Researcher: The target is a YdhG-like domain-containing protein from Bacteroidota, possibly a single domain of it, and the binder is a nanobody.

Target sequence: MKPAEAYILSKPEPFKSVLLELQVLIAHTAPEAELLYKWNLPFYYLNGKMFCFLNFRKRFVDLSFVYGTDLNDPEGHLVAGEGRKRLRSLRYKGVEDIDAEVIIYFLEQLRKICRG

Starting nanobody: QVQLQESGGGLVQAGGSLRLTCALSERTDGIQFLGWFRQPPGKEREFVASLSWSGSETHYTDSVKGRFTISRDNAENTLYLQMNSLKTEDTAVYYCAALNLDVGRGGGPKVYWGQGTQVTVSS

Folding the sequences together gives this model.
Amino acid sequence: MKPAEAYILSKPEPFKSVLLELQVLIAHTAPEAELLYKWNLPFYYLNGKMFCFLNFRKRFVDLSFVYGTDLNDPEGHLVAGEGRKRLRSLRYKGVEDIDAEVIIYFLEQLRKICRG
Amino acid sequence: QVQLQESGGGLVQAGGSLRLTCALSERTDGIQFLGWFRQPPGKEREFVASLSWSGSETHYTDSVKGRFTISRDNAENTLYLQMNSLKTEDTAVYYCAALNLDVGRGGGPKVYWGQGTQVTVSS
């Protein structure tokens, strides 16, 4: 079992199911991205650029975007939190909070940044 | 950019304790995680522990859980690794590290490394 998968499978519900669904959406939207285990967290790389990571935060799951302030976010989905300047996140407490269209919208922008 | 300097390494008997210190420069903008890595003799550098910048998250590799504690003194801009119940397998050069994820399109994520401090655990 790969370390990033072990991380995801080790988390309690409902957060395990959130992480699994996010993994599926990211793999579908950015199939060329590599999932690596760095700093004890699952990080996604495209063309050698780290662009997002998954983080279990005890009470929610973060999908965090490295180039967060470079993303168009007209509806205000992204959160900064914890005094972050450029890192931005989508936060989920359960699978019912996942909006695939929103995630795809940001992932496509990140794909363009990383191809670049 | 941030500069990191480790101290506190040395020779200690198995079962003993040691506290590593990492002084951070004032250029800490964009750091999301601080961490300790180690390089055992003849092996690749490996993750030991990390602390989120806010202090709300800690992560440990399995072999050190319950024995090592990562912490930070915000006032002194210093990261610590308290190492208890040391084993000969903990012998390594220990590195302080900072992960900067708060970057724009013109740059990429970067890890900043200290110079390393030797820890030797004798039986």

What is the site like?

Modeller: It spans strands, loops and part of a helix, mixing hydrophobic side chains such as the target's W39, L41 and F53 with charged ones. All structures and outcomes here are computed, and none has been checked by experiment. Numbering is sequential along each chain, with no antibody scheme. Mutations are always in the binder, and each mutant is compared with the parent sequence, the best design so far.

Researcher: Binder S54 in CDR2 rests against target E82. R105 in CDR3 touches target D70 and I113, and its backbone hydrogen-bonds to D70. What's the predicted outcome of S54→T + R105→P?

Modeller: No meaningful shift, so the parent stays. T54 still meets E82, while P105 touches D70 but loses the hydrogen bond and I113. The arginine seems dispensable here.

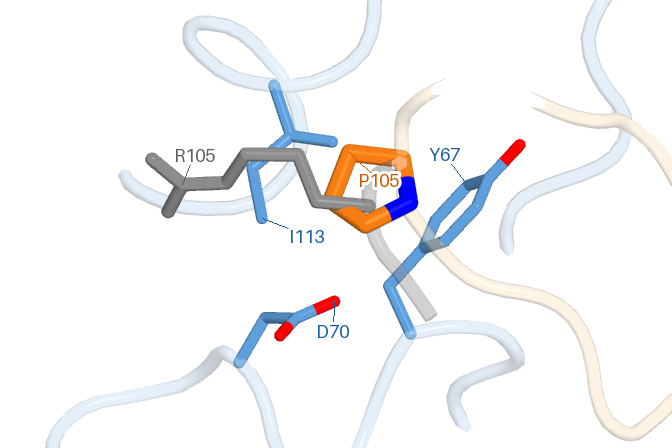
R105→P beside target Y67, D70 and I113, with the old side chain gray, the new one orange and target residues blue. In every panel, a dashed line is a polar contact in that particular model; only those that persist from model to model count as bonds in the text.

Researcher: L34 in CDR1 grazes target W39, and L101 in CDR3 lies against target F43, M50 and F53. Does L34→Y + L101→R compromise predicted recognition?

Modeller: Yes, severely, and no reliable binding arrangement emerges. A charge in that hydrophobic patch is probably costly, though the bulky tyrosine could also disturb the nanobody's core.

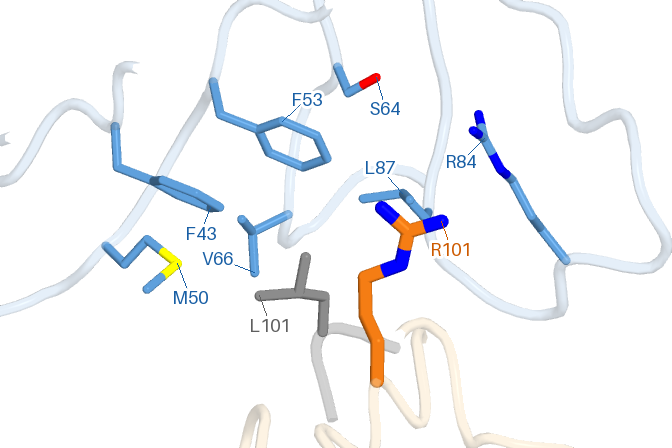
L101→R overlaid on the parent's pose, near target F43, M50 and F53.

Researcher: P109 in CDR3 contacts target M50 and V66. Does P109→Y show enhanced predicted affinity?

Modeller: No, it is comparable. Y109 keeps M50 but not V66. Binder L101 trades target F43 and M50 for L87, and binder D102 loses its hydrogen bond to target K85. The loop apparently adjusts without net benefit.

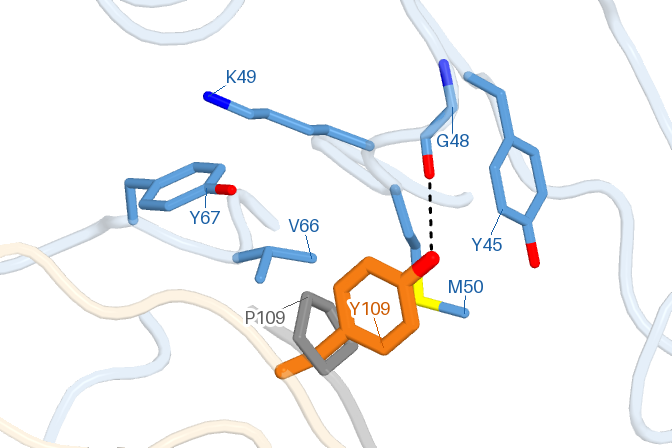
P109→Y near target M50, V66 and Y67.

Researcher: L99 in CDR3 sits against target W39, and R105 against D70 and I113. Will L99→P + R105→P let the binder engage more strongly in the model?

Modeller: No, far less strongly, and its placement becomes uncertain. R105→P is tolerated alongside S54→T, so suspicion falls on P99, which may distort the base of CDR3.

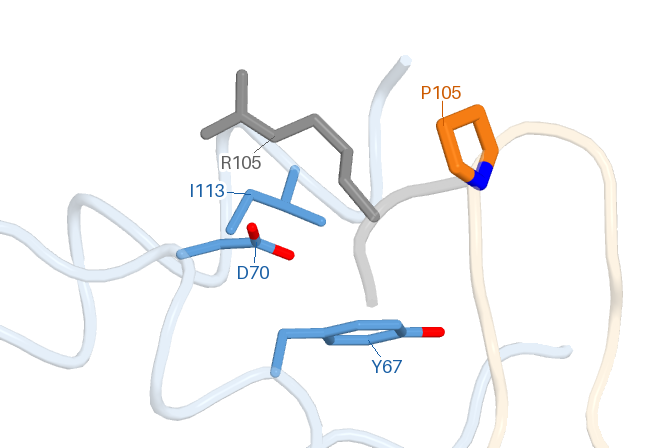
R105→P overlaid on the parent's pose, near target Y67, D70 and I113.

Researcher: Q32 in CDR1 touches target L87, while G104 in CDR3 brushes target Y67, D70 and R86. What would you anticipate from Q32→D + G104→Y?

Modeller: A decline in predicted binding. Neither new residue holds a contact, and binder R105 loses I113 and its hydrogen bond to D70. Aspartate may be too short, or the loop may need glycine's flexibility.

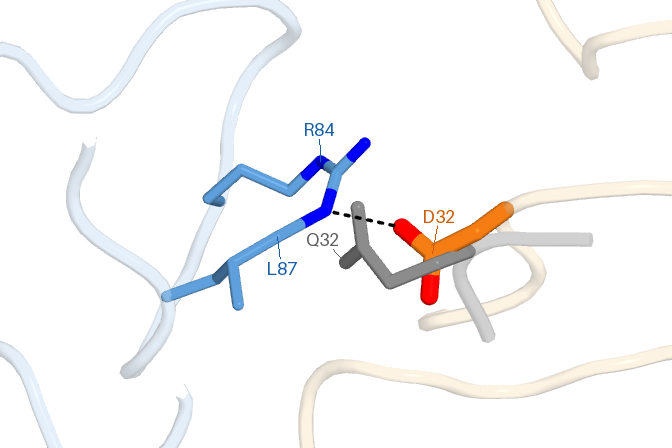
Q32→D near target R84 and L87.

Researcher: D102 in CDR3 hydrogen-bonds to the backbone of target K85, R86 and L87. Is D102→N predicted to bind worse?

Modeller: No, about equally. N102 keeps only the R86 bond, and binder L101 slips off target F43 and M50. These losses don't explain the unchanged result, but the charge appears optional in this parent.

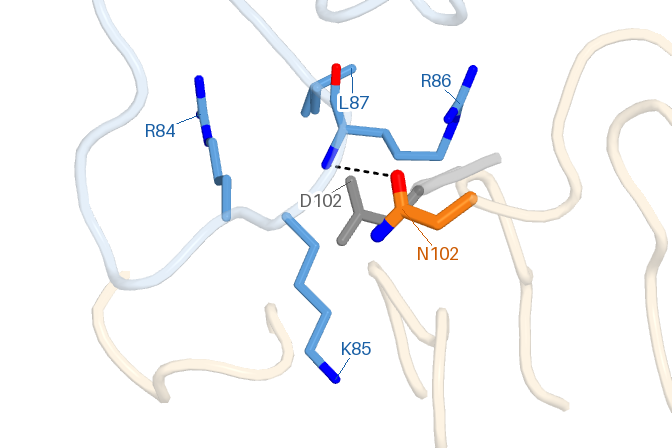
D102→N beside target K85, R86 and L87.

Researcher: Back to Q32, against target L87. What's the computed outcome of Q32→E?

Modeller: An improvement, and this becomes the parent sequence. E32 keeps L87 and adds a salt bridge to target R84. Binder D102 gains one to R86 while losing its hydrogen bond to K85, and L101 shifts from F43 and M50 to L87. Glutamate probably supplies both the charge this basic loop favors and the reach that aspartate lacks.

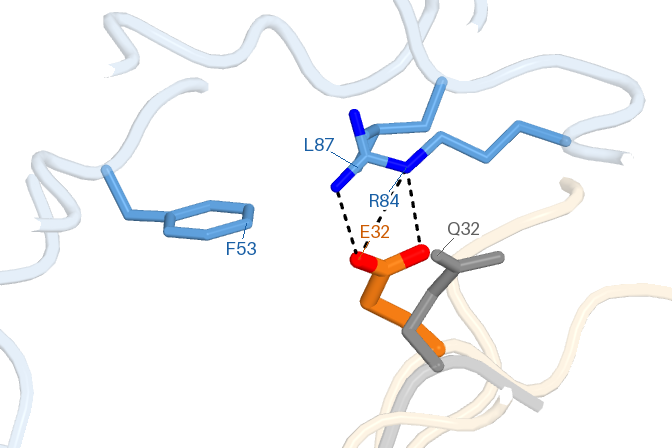
Q32→E near target F53, R84 and L87.

Researcher: F33 in CDR1 nestles against target W39, L41 and F53. Does F33→S compromise recognition in the prediction?

Modeller: Yes, badly, leaving no credible complex. Serine is presumably too small and polar to replace a ring among those hydrophobic side chains.

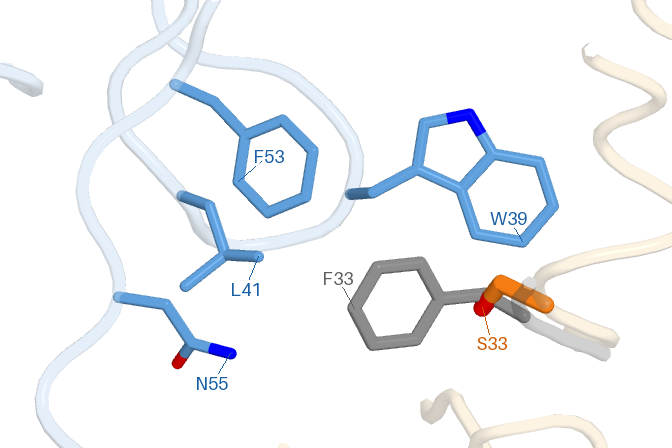
F33→S overlaid with target W39, L41, F53 and N55.

Researcher: G35 in CDR1 only skims target W39, and V103 in CDR3 leans on target Y67. Does G35→Y + V103→L show enhanced modelled affinity?

Modeller: No, it is greatly diminished. Y35 contacts W39 and hydrogen-bonds to its backbone, but binder F33, F47 and S50 all lose W39, which now meets binder V111 and W113. L103 leaves Y67 and merely grazes R86. The tyrosine may fill space that W39 needs, though either mutation could contribute.

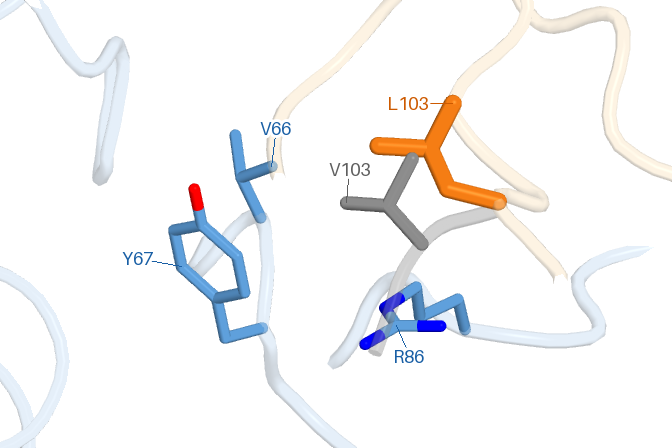
V103→L near target V66, Y67 and R86.

Researcher: Take F33 again, on target W39, L41 and F53. Will F33→T make the modelled binder engage more strongly?

Modeller: No, much less strongly. T33 reaches only W39, and binder V103 and R105 lose target Y67 and D70. Together with serine, this suggests that the position needs a large side chain.

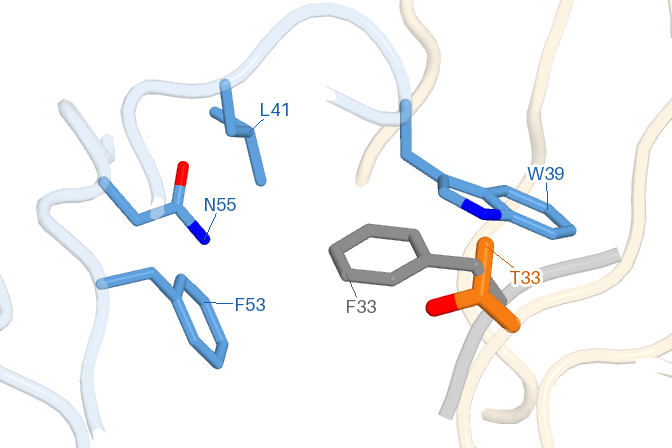
F33→T among target W39, L41, F53 and N55.

Researcher: L99 now touches target W39 and F43, and V103 touches Y67. What would you anticipate from L99→Y + V103→I?

Modeller: A steep predicted decline, with no dependable docking arrangement. Tyrosine may crowd the space beside W39. Isoleucine is the milder substitution, but its effect can't be separated.

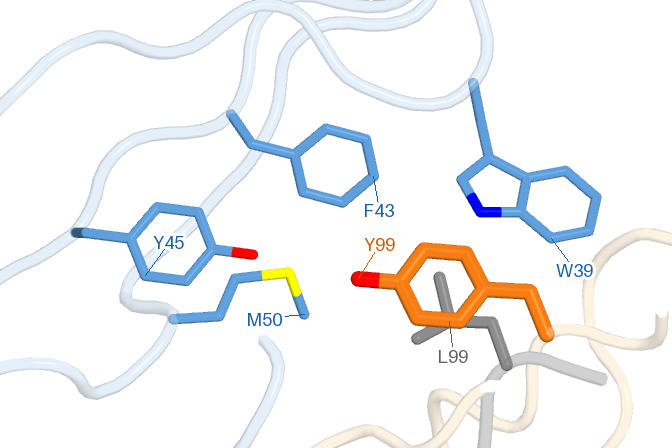
L99→Y overlaid with target W39, F43, Y45 and M50.

Researcher: D29 in CDR1 forms a salt bridge with target K85, and A97 at the start of CDR3 contacts target W39. Is D29→R + A97→V expected to bind worse?

Modeller: Yes, far worse, and the binder finds no convincing position. Arginine would face a like charge, and valine could crowd W39. Either might be responsible.

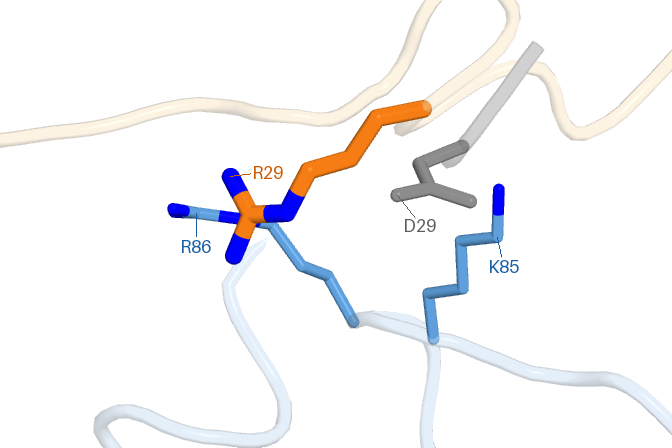
D29→R overlaid with target K85 and R86.

Researcher: In CDR3, G108 lightly brushes target Y67, and V111 does the same to W39. What's the predicted outcome of G108→D + V111→E?

Modeller: A large improvement, making this the parent sequence. D108 forms a salt bridge with target K49 and E111 hydrogen-bonds to W39, while binder H59 loses target N40. Two marginal positions gain polar partners, which plausibly explains the result, although neither mutation can take sole credit.

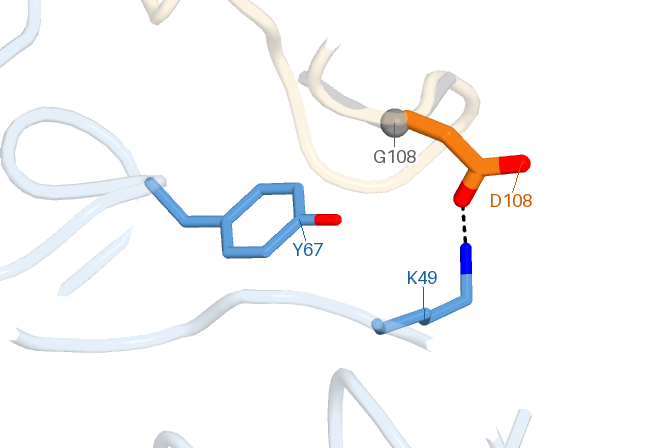
G108→D near target K49 and Y67.

Researcher: K110 in CDR3 has no lasting contact with the target. Does K110→Y compromise predicted recognition?

Modeller: No, recognition is essentially unaffected, and the parent stays. Y110 finds no partner either, so this position probably lies outside the interface.

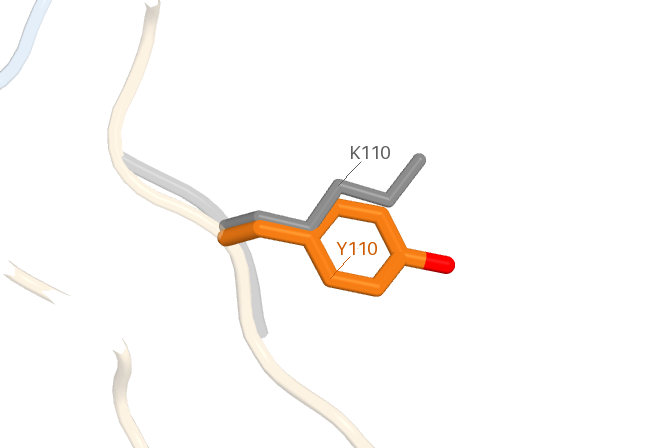
K110→Y, with no target residue close enough to draw.

Researcher: F33 lies against target W39, L41 and F53, while N100 in CDR3 makes no stable contact. Does F33→Y + N100→R show enhanced predicted affinity?

Modeller: Yes, enhanced, and both mutations enter the parent sequence. Y33 retains the ring's contacts and adds a hydrogen bond to target N55. Binder L101 regains F43 and M50, and the salt bridge to target R86 passes from binder D102 to D29. The new hydroxyl is the likelier cause, since R100 holds no contact, but an indirect effect on CDR3 remains possible.

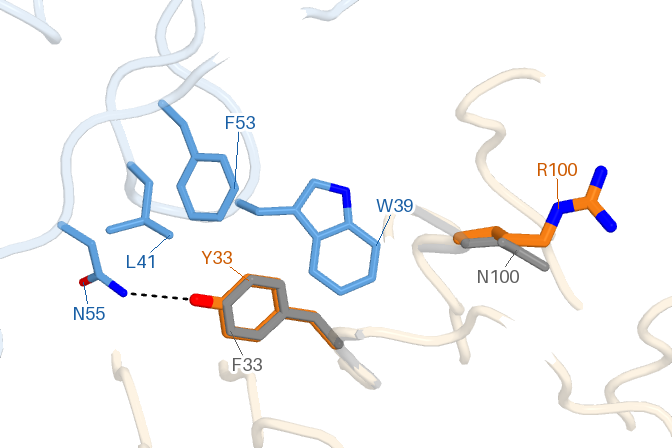
F33→Y + N100→R, with target W39, L41, F53 and N55.

Researcher: S54 touches target E82, and G104 skims Y67, D70 and R86. Will S54→F + G104→L let the binder engage more strongly in the model?

Modeller: No, less strongly. F54 contacts target E82 and G83, and L104 meets T69 and K85. However, binder D29 loses its salt bridge to R86, D102 loses a backbone hydrogen bond there, and L101 leaves F43. Both mutants that replace G104 decline, hinting that glycine suits this loop, though each carries another mutation.

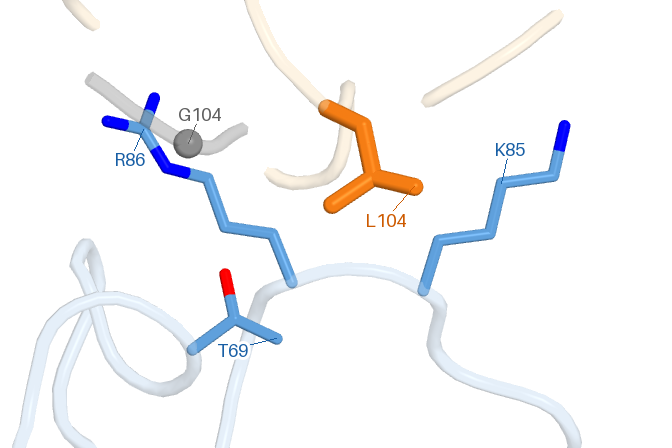
G104→L near target T69, K85 and R86, with the parent overlaid on the mutant's pose.

Researcher: Which design comes out best overall?

Modeller: The one carrying Q32→E + F33→Y + N100→R + G108→D + V111→E. Its interface is confidently modelled, and its predicted binding is far better than the starting design's.

Final sequence: QVQLQESGGGLVQAGGSLRLTCALSERTDGIEYLGWFRQPPGKEREFVASLSWSGSETHYTDSVKGRFTISRDNAENTLYLQMNSLKTEDTAVYYCAALRLDVGRGGDPKEYWGQGTQVTVSS

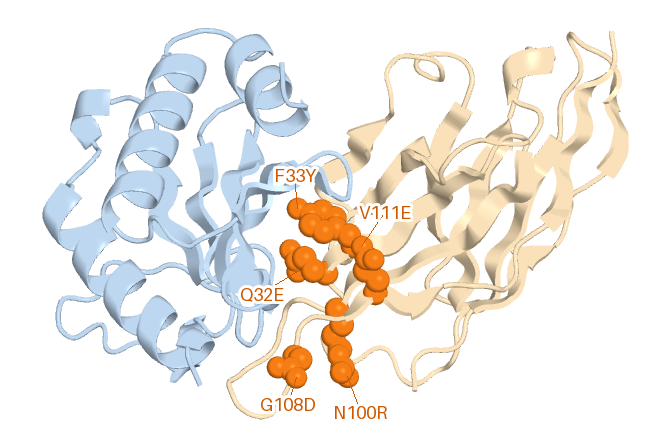
The final complex, with the target pale blue, the binder pale orange and side chains that differ from the start as orange spheres.

Researcher: So what does this target want from a binder?

Modeller: The predictions favor a hydrophobic center with acidic residues around it. Target W39 is enclosed by binder Y33, F37, F47, S50, A97 and L99. Position 33 does best with an aromatic ring, and tyrosine also reaches target N55. Leucines at binder 99 and 101 cover target F43 and M50.

Around that center, binder D29, E32, E57 and D108 pair with target K85 and R86, R84, R57 and K49, respectively. Binder E111 hydrogen-bonds to W39, and D102 holds the backbone of the target's basic loop. Binder positions 105, 109 and 110 appear more forgiving.

The clearest thing to avoid is a small polar residue at binder position 33. Paired mutations also argue, less directly, against added bulk at 35, 97, 99 or 104, proline at 99, and positive charge at 29 or 101.